The target is a head decoration protein from Rhodospirillales, or possibly one domain of it. Its site consists mostly of loops, which offer a nanobody exposed backbone, small nonpolar patches and some charged side chains.

Target sequence: MLDVQTYDPNELFTGSFPRHTQPMTIAAGQTLAALSVLGRETDTGALKLSDAGAADGSETPVAILLAATDTTGGAAQAPVYLAGCFNPELLVFGPGHDAATVKAAFLGTPMFLRAPL

Starting nanobody: QVQLQESGGGLVQAGGSLRLSCAASGSIFSRLEMGWYRQAPGKQRELVAHSRSDKNPGYADSVKGRFTISRDNAKNTVYLQMNSLKPEDTAVYYCNAIDFRDPDHIMIYWGQGTQVTVSS

All structures and binding outcomes here come from a predictive model, not from experiment. Residues are numbered sequentially along each chain, not by an antibody scheme.

At the start, the binder's CDR3 runs alongside target N10 to F13, while binder E33 and H50 meet target A68. Each mutant is made from, and compared with, the working design: the best so far, initially the starting nanobody.

## Mutant 1: H50Q, I106D

Binder H50, in CDR2, rests on target A68. I106, in CDR3, pairs its backbone with target L12 and lies against L12 and F13. With H50Q and I106D, the binder is far less likely to bind, by the model, and has no reliable placement. A charge beside that nonpolar patch is a plausible cause, though neither edit is isolated.

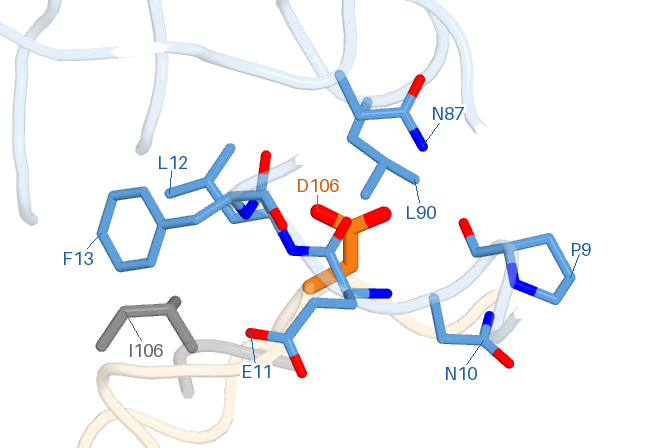
I106D overlaid on the earlier pose, with the old side chain gray, the new one orange, and target residues including L12 and F13 blue. Dashes in these pictures mark polar contacts in a single prediction; the discussion ignores those that don't recur across predictions.

## Mutant 2: I108V

I108V shortens a CDR3 residue whose backbone hydrogen-bonds to target N10 and whose side chain touches L12, L35 and L90. Predicted binding is improved, and the edit is kept. Valine retains the bonds to N10 but packs only against L90. The smaller side chain may let the paired backbones settle more comfortably.

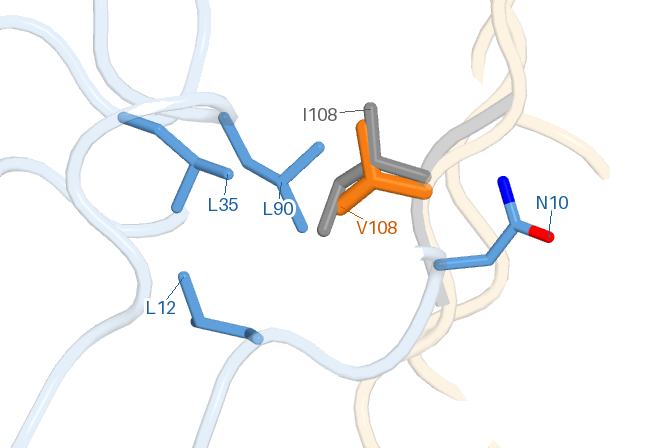
I108V with target N10, L12, L35 and L90.

## Mutant 3: D54G, K55V, G58R, F100I

In CDR2, D54 and K55 have no lasting target contact, and G58 only grazes target D70. F100, in CDR3, lies on target L66 and A67. The mutant is predicted to bind more tightly, and all four edits enter the working design.

V55 now meets target T69 and D70, R58 lies along target T31 and L32 and hydrogen-bonds to the T31 backbone, and I100 keeps the phenylalanine's partners. The pose shifts: framework Y37 and Q44 lose contacts, H50 engages target A33 and the A34 backbone, and R52 packs against target A68. The broader CDR2 contact may explain the gain, but no single edit can be credited.

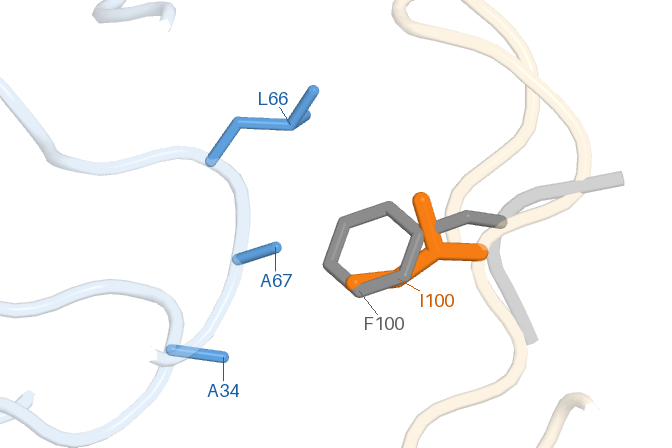
F100I with target A34, L66 and A67.

## Mutant 4: Y109N

Y109N replaces a CDR3 ring that leans on target N10 with a small amide. Predicted binding is essentially unchanged, and Y109 stays. Asparagine hardly reaches N10, suggesting that the ring's contact contributes little.

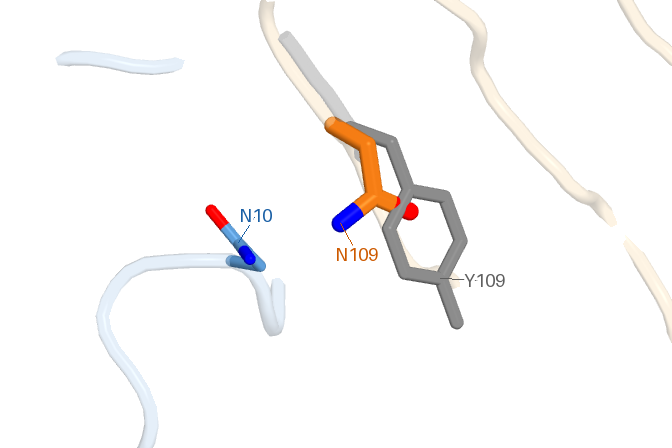
Y109N beside target N10.

## Mutant 5: H50F

Binder H50 now touches target A33 and hydrogen-bonds to the A34 backbone. H50F greatly reduces predicted binding. Phenylalanine touches target T31, L32, A33 and A68 but cannot form the hydrogen bond, and binder E33 and V55 lose some packing. Wider nonpolar contact apparently does not repay a lost polar bond and disturbed neighbors.

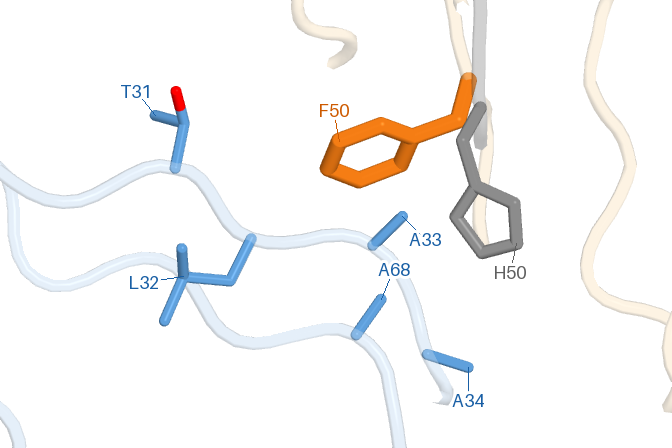
H50F with target T31 to A34 and A68.

## Mutant 6: E33D

Binder E33, in CDR1, lies against target A67 and A68 and hydrogen-bonds to the A68 backbone. E33D keeps the charge on a shorter side chain. This mutant is predicted to bind far more weakly. Aspartate only brushes target A34 and A68, while binder R52 loses its bond to the A68 backbone and I100 leaves target L66. Reach seems to matter here, beyond charge alone.

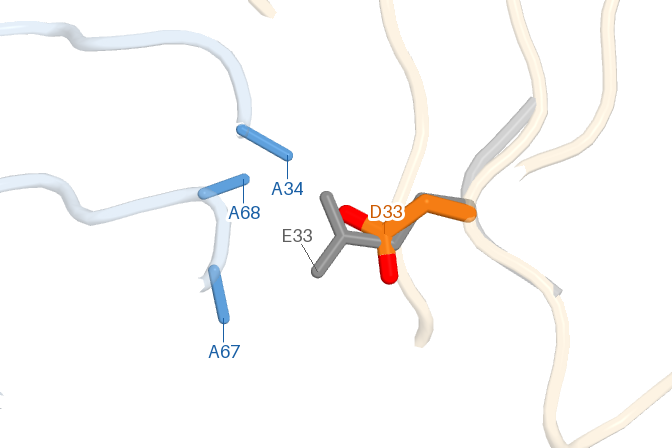
E33D with target A34, A67 and A68.

## Mutant 7: D104G, I106L

Both edits fall in CDR3, where D104 forms a salt bridge with target R19 and I106 sits on target L12 and F13. By the model, the pair makes binding far less likely. No dependable pose emerges. Glycine cannot form the salt bridge and leucine branches differently, but this mutant cannot separate those effects.

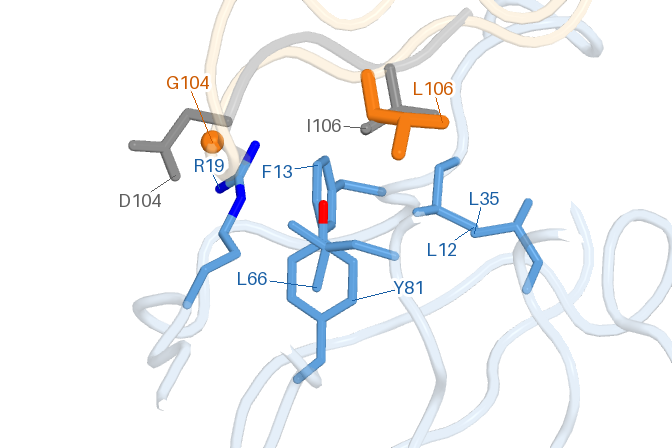
I106L and D104G with target L12, F13 and R19.

## Mutant 8: P57S

P57S changes a CDR2 proline that is only in glancing contact with target T31. Predicted binding is reduced. Serine touches T31 just as faintly, so the contacts do not explain the result. Proline may help hold the loop's shape.

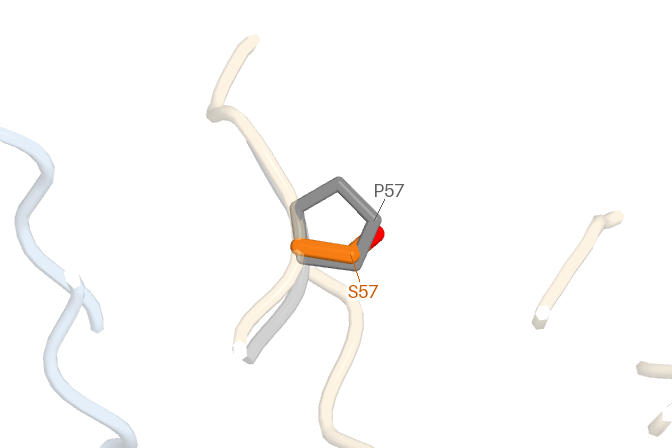
P57S, with no target residue close enough to be drawn.

## Mutant 9: I106L

I106L now appears alone, at the position that pairs with the backbone of target L12 and touches F13. The binder is predicted to bind much more weakly. Leucine touches target L12 and L35, but the backbone bond and F13 contact disappear, and binder I100 loses target L66. Isoleucine branches at its beta carbon, which favors an extended backbone, and that may be what the pairing needs.

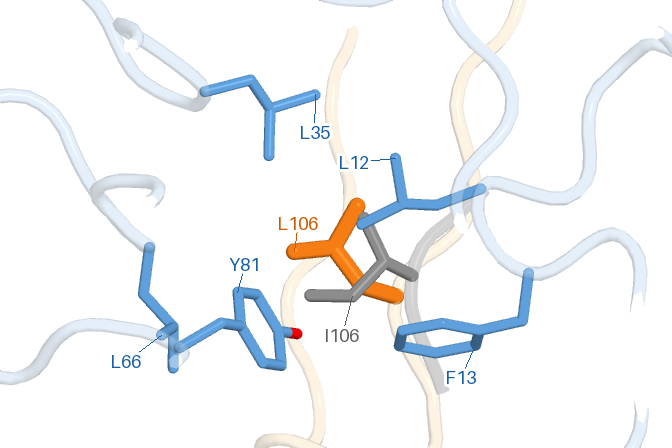
I106L with target L12, F13, L35 and L66.

## Mutant 10: D104W

D104W puts a large aromatic group in place of the acid paired with target R19. The model finds this mutant less likely to bind. Tryptophan lies against R19, and the backbone of binder V108 gains a hydrogen bond to target N10, yet these seem a poor exchange for the salt bridge.

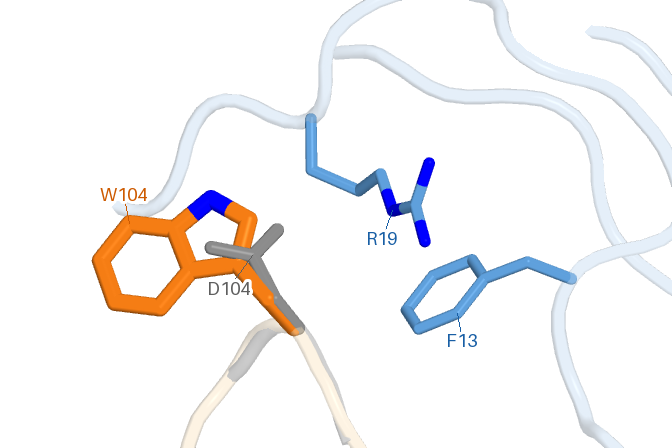
D104W with target F13 and R19.

## Mutant 11: E33F, R52F, N56Y, R58M

All four original residues make hydrogen bonds: binder E33 and R52 to the backbone of target A68, N56 to target D70, and R58 to the backbone of target T31. Predicted binding falls sharply, and the model cannot place the binder with confidence. Trading so many polar groups in CDR1 and CDR2 for largely nonpolar ones probably removes their anchorage, though the blame cannot be divided.

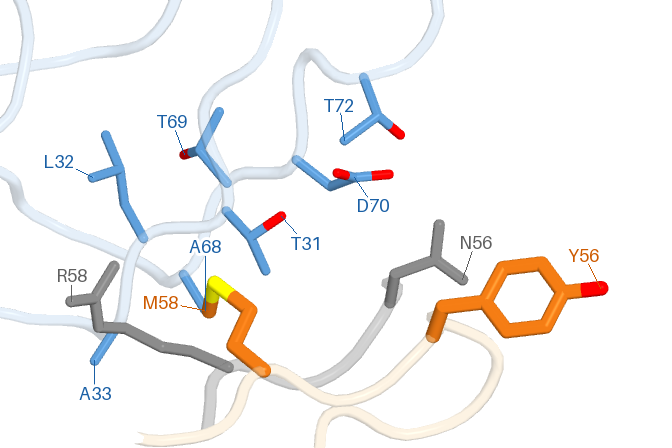
R58M and N56Y overlaid on the earlier pose, near target T31, L32 and D70.

## Mutant 12: N56K, I106V

Binder N56 hydrogen-bonds to target D70, and I106 covers target L12 and F13. With N56K and I106V, the binder is more likely to bind, by the model, and both edits join the working design.

K56 rests against target T31 and D70 without the hydrogen bond, and its positive charge may suit the nearby acid. V106 gives up F13 but keeps its packing and backbone bond with L12. Valine is beta-branched, which fits the explanation offered for leucine. Either edit, or both, could supply the gain.

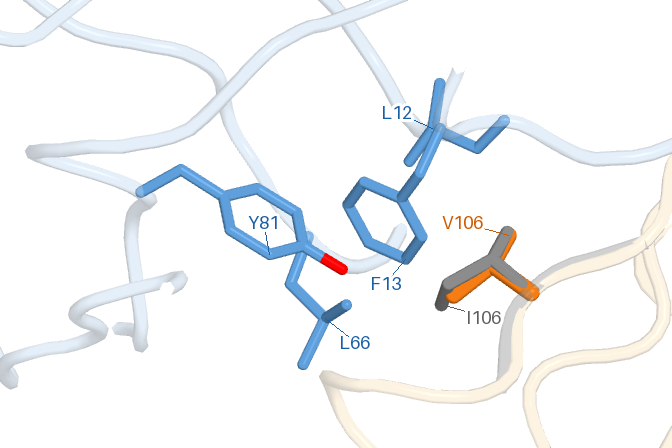
I106V with target L12, F13, L66 and Y81.

## Mutant 13: E33I, I100R

Binder E33 bonds to the backbone of target A68, and I100 covers target L66 and A67. Together, E33I and I100R leave predicted binding greatly reduced. I33 has no stable contact, and R100 trades packing for a hydrogen bond to the L66 backbone. The pose shifts, bringing framework Y37 and Q44 against the target while H50 and R52 lose their bonds to its backbone. As with E33D, losing glutamate may unsettle its neighbors, although R100 could also be responsible.

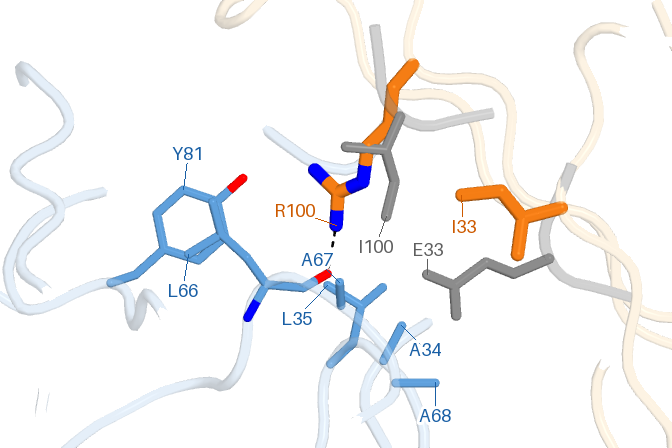
I100R and E33I with target L66, A67 and A68.

## Mutant 14: H50Y, D104S

These edits replace the histidine bonded to the backbone of target A34 and the aspartate paired with target R19. Much weaker binding is predicted. Y50 touches target A33 and A68 without the hydrogen bond, S104 scarcely reaches target F13 and R19, and binder K56 leaves target T31. Both edits probably cost something, given the earlier single edits at these positions.

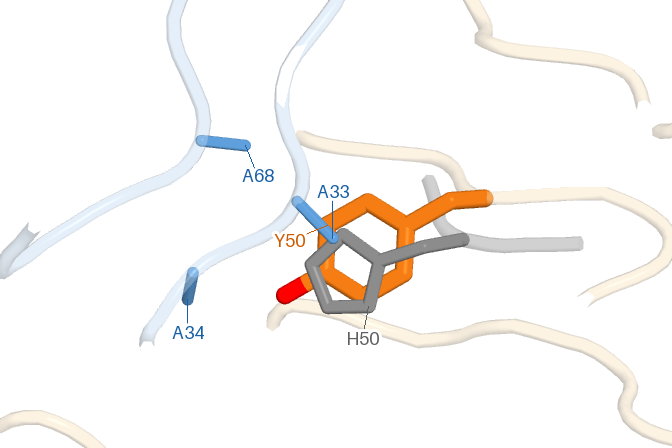
H50Y with target A33, A34 and A68.

## Mutant 15: R52Y, K56T, P57F, V106F

In CDR2, R52 bonds to target A68, K56 touches target T31 and D70, and P57 grazes T31. In CDR3, V106 pairs with target L12. The mutant is far less likely to bind, by the model, and has no trustworthy pose from which to read contacts. The new aromatic rings may crowd the interface or distort the loops.

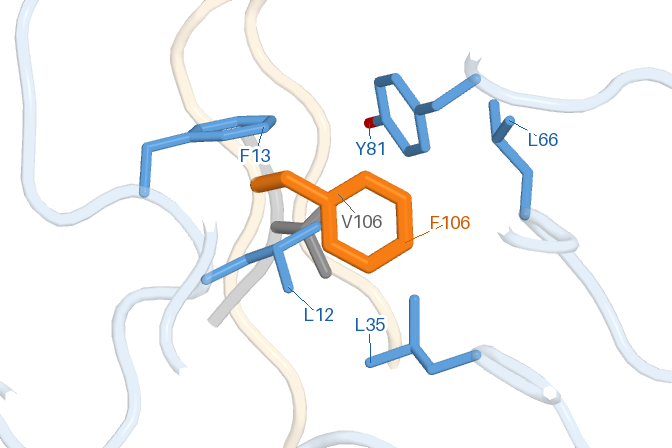
V106F with target L12, F13, L35, L66 and Y81.

## Mutant 16: R52Q, R58S

Both CDR2 arginines hydrogen-bond to target backbone, R52 at A68 and R58 at T31. Replacing them reduces predicted binding steeply. Q52 barely reaches A68, and S58 touches T31 without bonding to it. Binder H50 also loses its bond to target A34, although I98 and V106 gain packing. Long hydrogen-bond donors seem useful here, but the two edits are not separated.

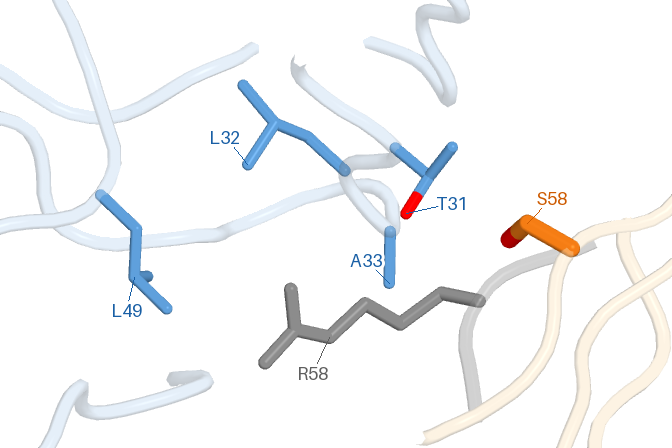
R58S with target T31, L32, A33 and L49.

## Mutant 17: E33N, R58L, P103Q, V106Y

Binder E33, R58 and V106 bond to the target backbone at A68, T31 and L12, respectively. P103, in CDR3, rests on target T21, and its backbone bonds to target Y81. The model makes this mutant far less likely to bind. It adopts a different pose, with N33 on target G108, L58 on target L82, Q103 on target A104 and L107, and Y106 on target F112. This probably reflects the loss of the original anchors more than any merit of the new contacts.

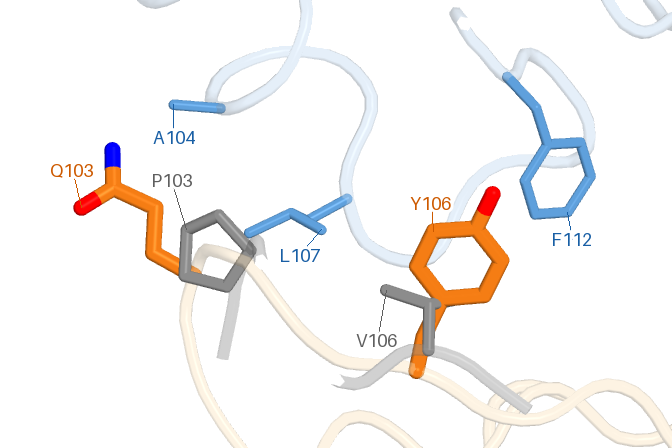
P103Q and V106Y near target A104, L107 and F112, with the earlier binder overlaid on the mutant's pose.

## Mutant 18: I100V, V108I

I100V trims the side chain lying on target L66 and A67. V108I restores the starting residue where valine pairs with target N10 and touches L90. The result is predicted to bind far more weakly. V100 only skims L66, while I108 adds contact with target L12 but loses the N10 pairing. Binder H50 and R52 also lose their bonds to target backbone, as E33 gains one to target A34. The outcome agrees with the earlier preference for V108, and V100 may also be too short.

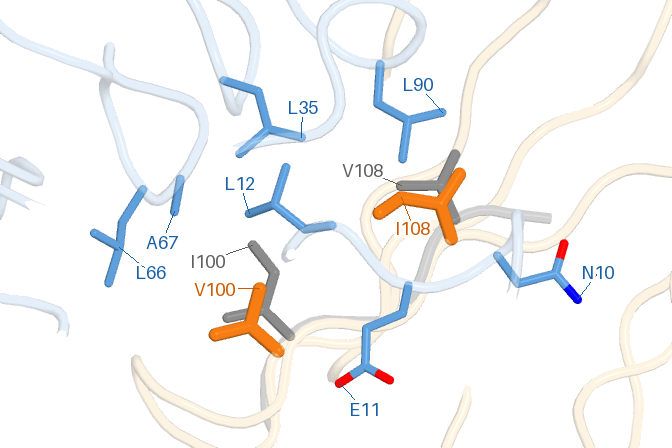
V108I and I100V with target N10, L12, L66, A67 and L90.

## Mutant 19: R58W, I98D

Binder R58 lies along target T31 and L32 and bonds to the T31 backbone, while I98, in CDR3, touches target L35. Predicted binding is greatly reduced, with no convincing pose. A charge against leucine and a rigid ring in place of flexible arginine are both plausible causes.

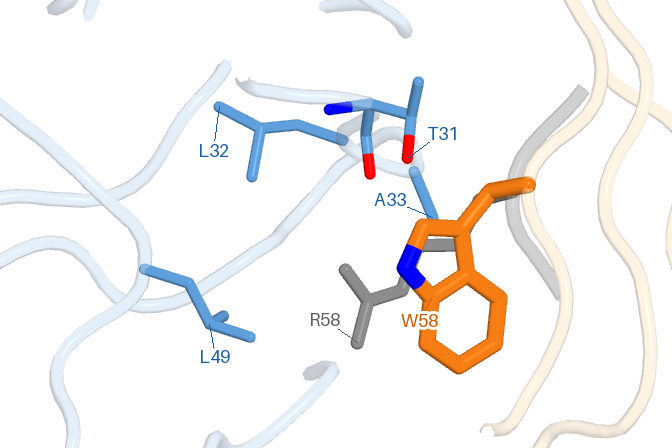
R58W overlaid on the earlier pose, near target T31, L32, A33 and L49.

## The final design

The best design overall is mutant 12, which carries D54G, K55V, N56K, G58R, F100I, I106V and I108V. By the model, it is far more likely to bind than the starting nanobody, and its interface is predicted with confidence.

Final sequence: QVQLQESGGGLVQAGGSLRLSCAASGSIFSRLEMGWYRQAPGKQRELVAHSRSGVKPRYADSVKGRFTISRDNAKNTVYLQMNSLKPEDTAVYYCNAIDIRDPDHVMVYWGQGTQVTVSS

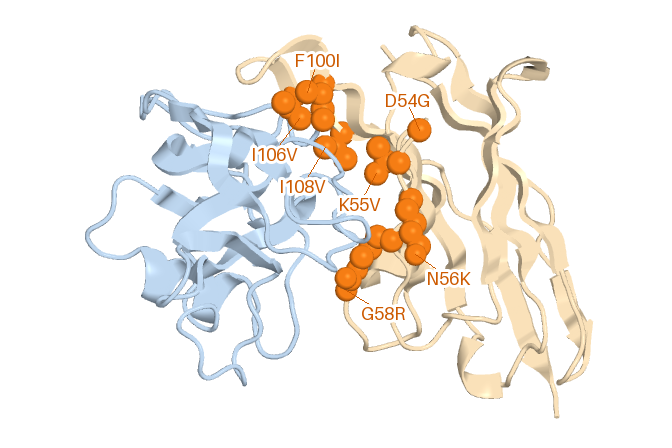
The whole final complex, with the target pale blue, the binder pale orange, and side chains that differ from the start as orange spheres.

## What this target wants from a binder

The predictions favor a CDR3 that pairs its backbone with target N10 and L12, using compact, beta-branched residues at binder positions 106 and 108. Around that pairing, they favor an acid at 104 facing target R19. The best design also places nonpolar I98 on target L35, I100 on target L66 and A67, and P103 on target T21, though these positions change only alongside others. Binder position 109 appears more tolerant.

In CDR1 and CDR2, the predictions favor polar side chains that reach exposed target backbone: E33 to target A68 and H50 to target A34. Combined edits suggest the same role for R52 at target A68 and R58 at target T31. Binder V55 and K56 extend the contact around target D70, and proline is preferred to serine at 57 despite little contact.

The predictions argue against shortening binder E33, putting leucine at 106, removing the charge at 104, or exchanging hydrogen-bonding side chains for bulky nonpolar rings. Less directly, they also disfavor charges against the target's nonpolar patches. Extra packing does not appear to make up for lost bonds to this target's backbone.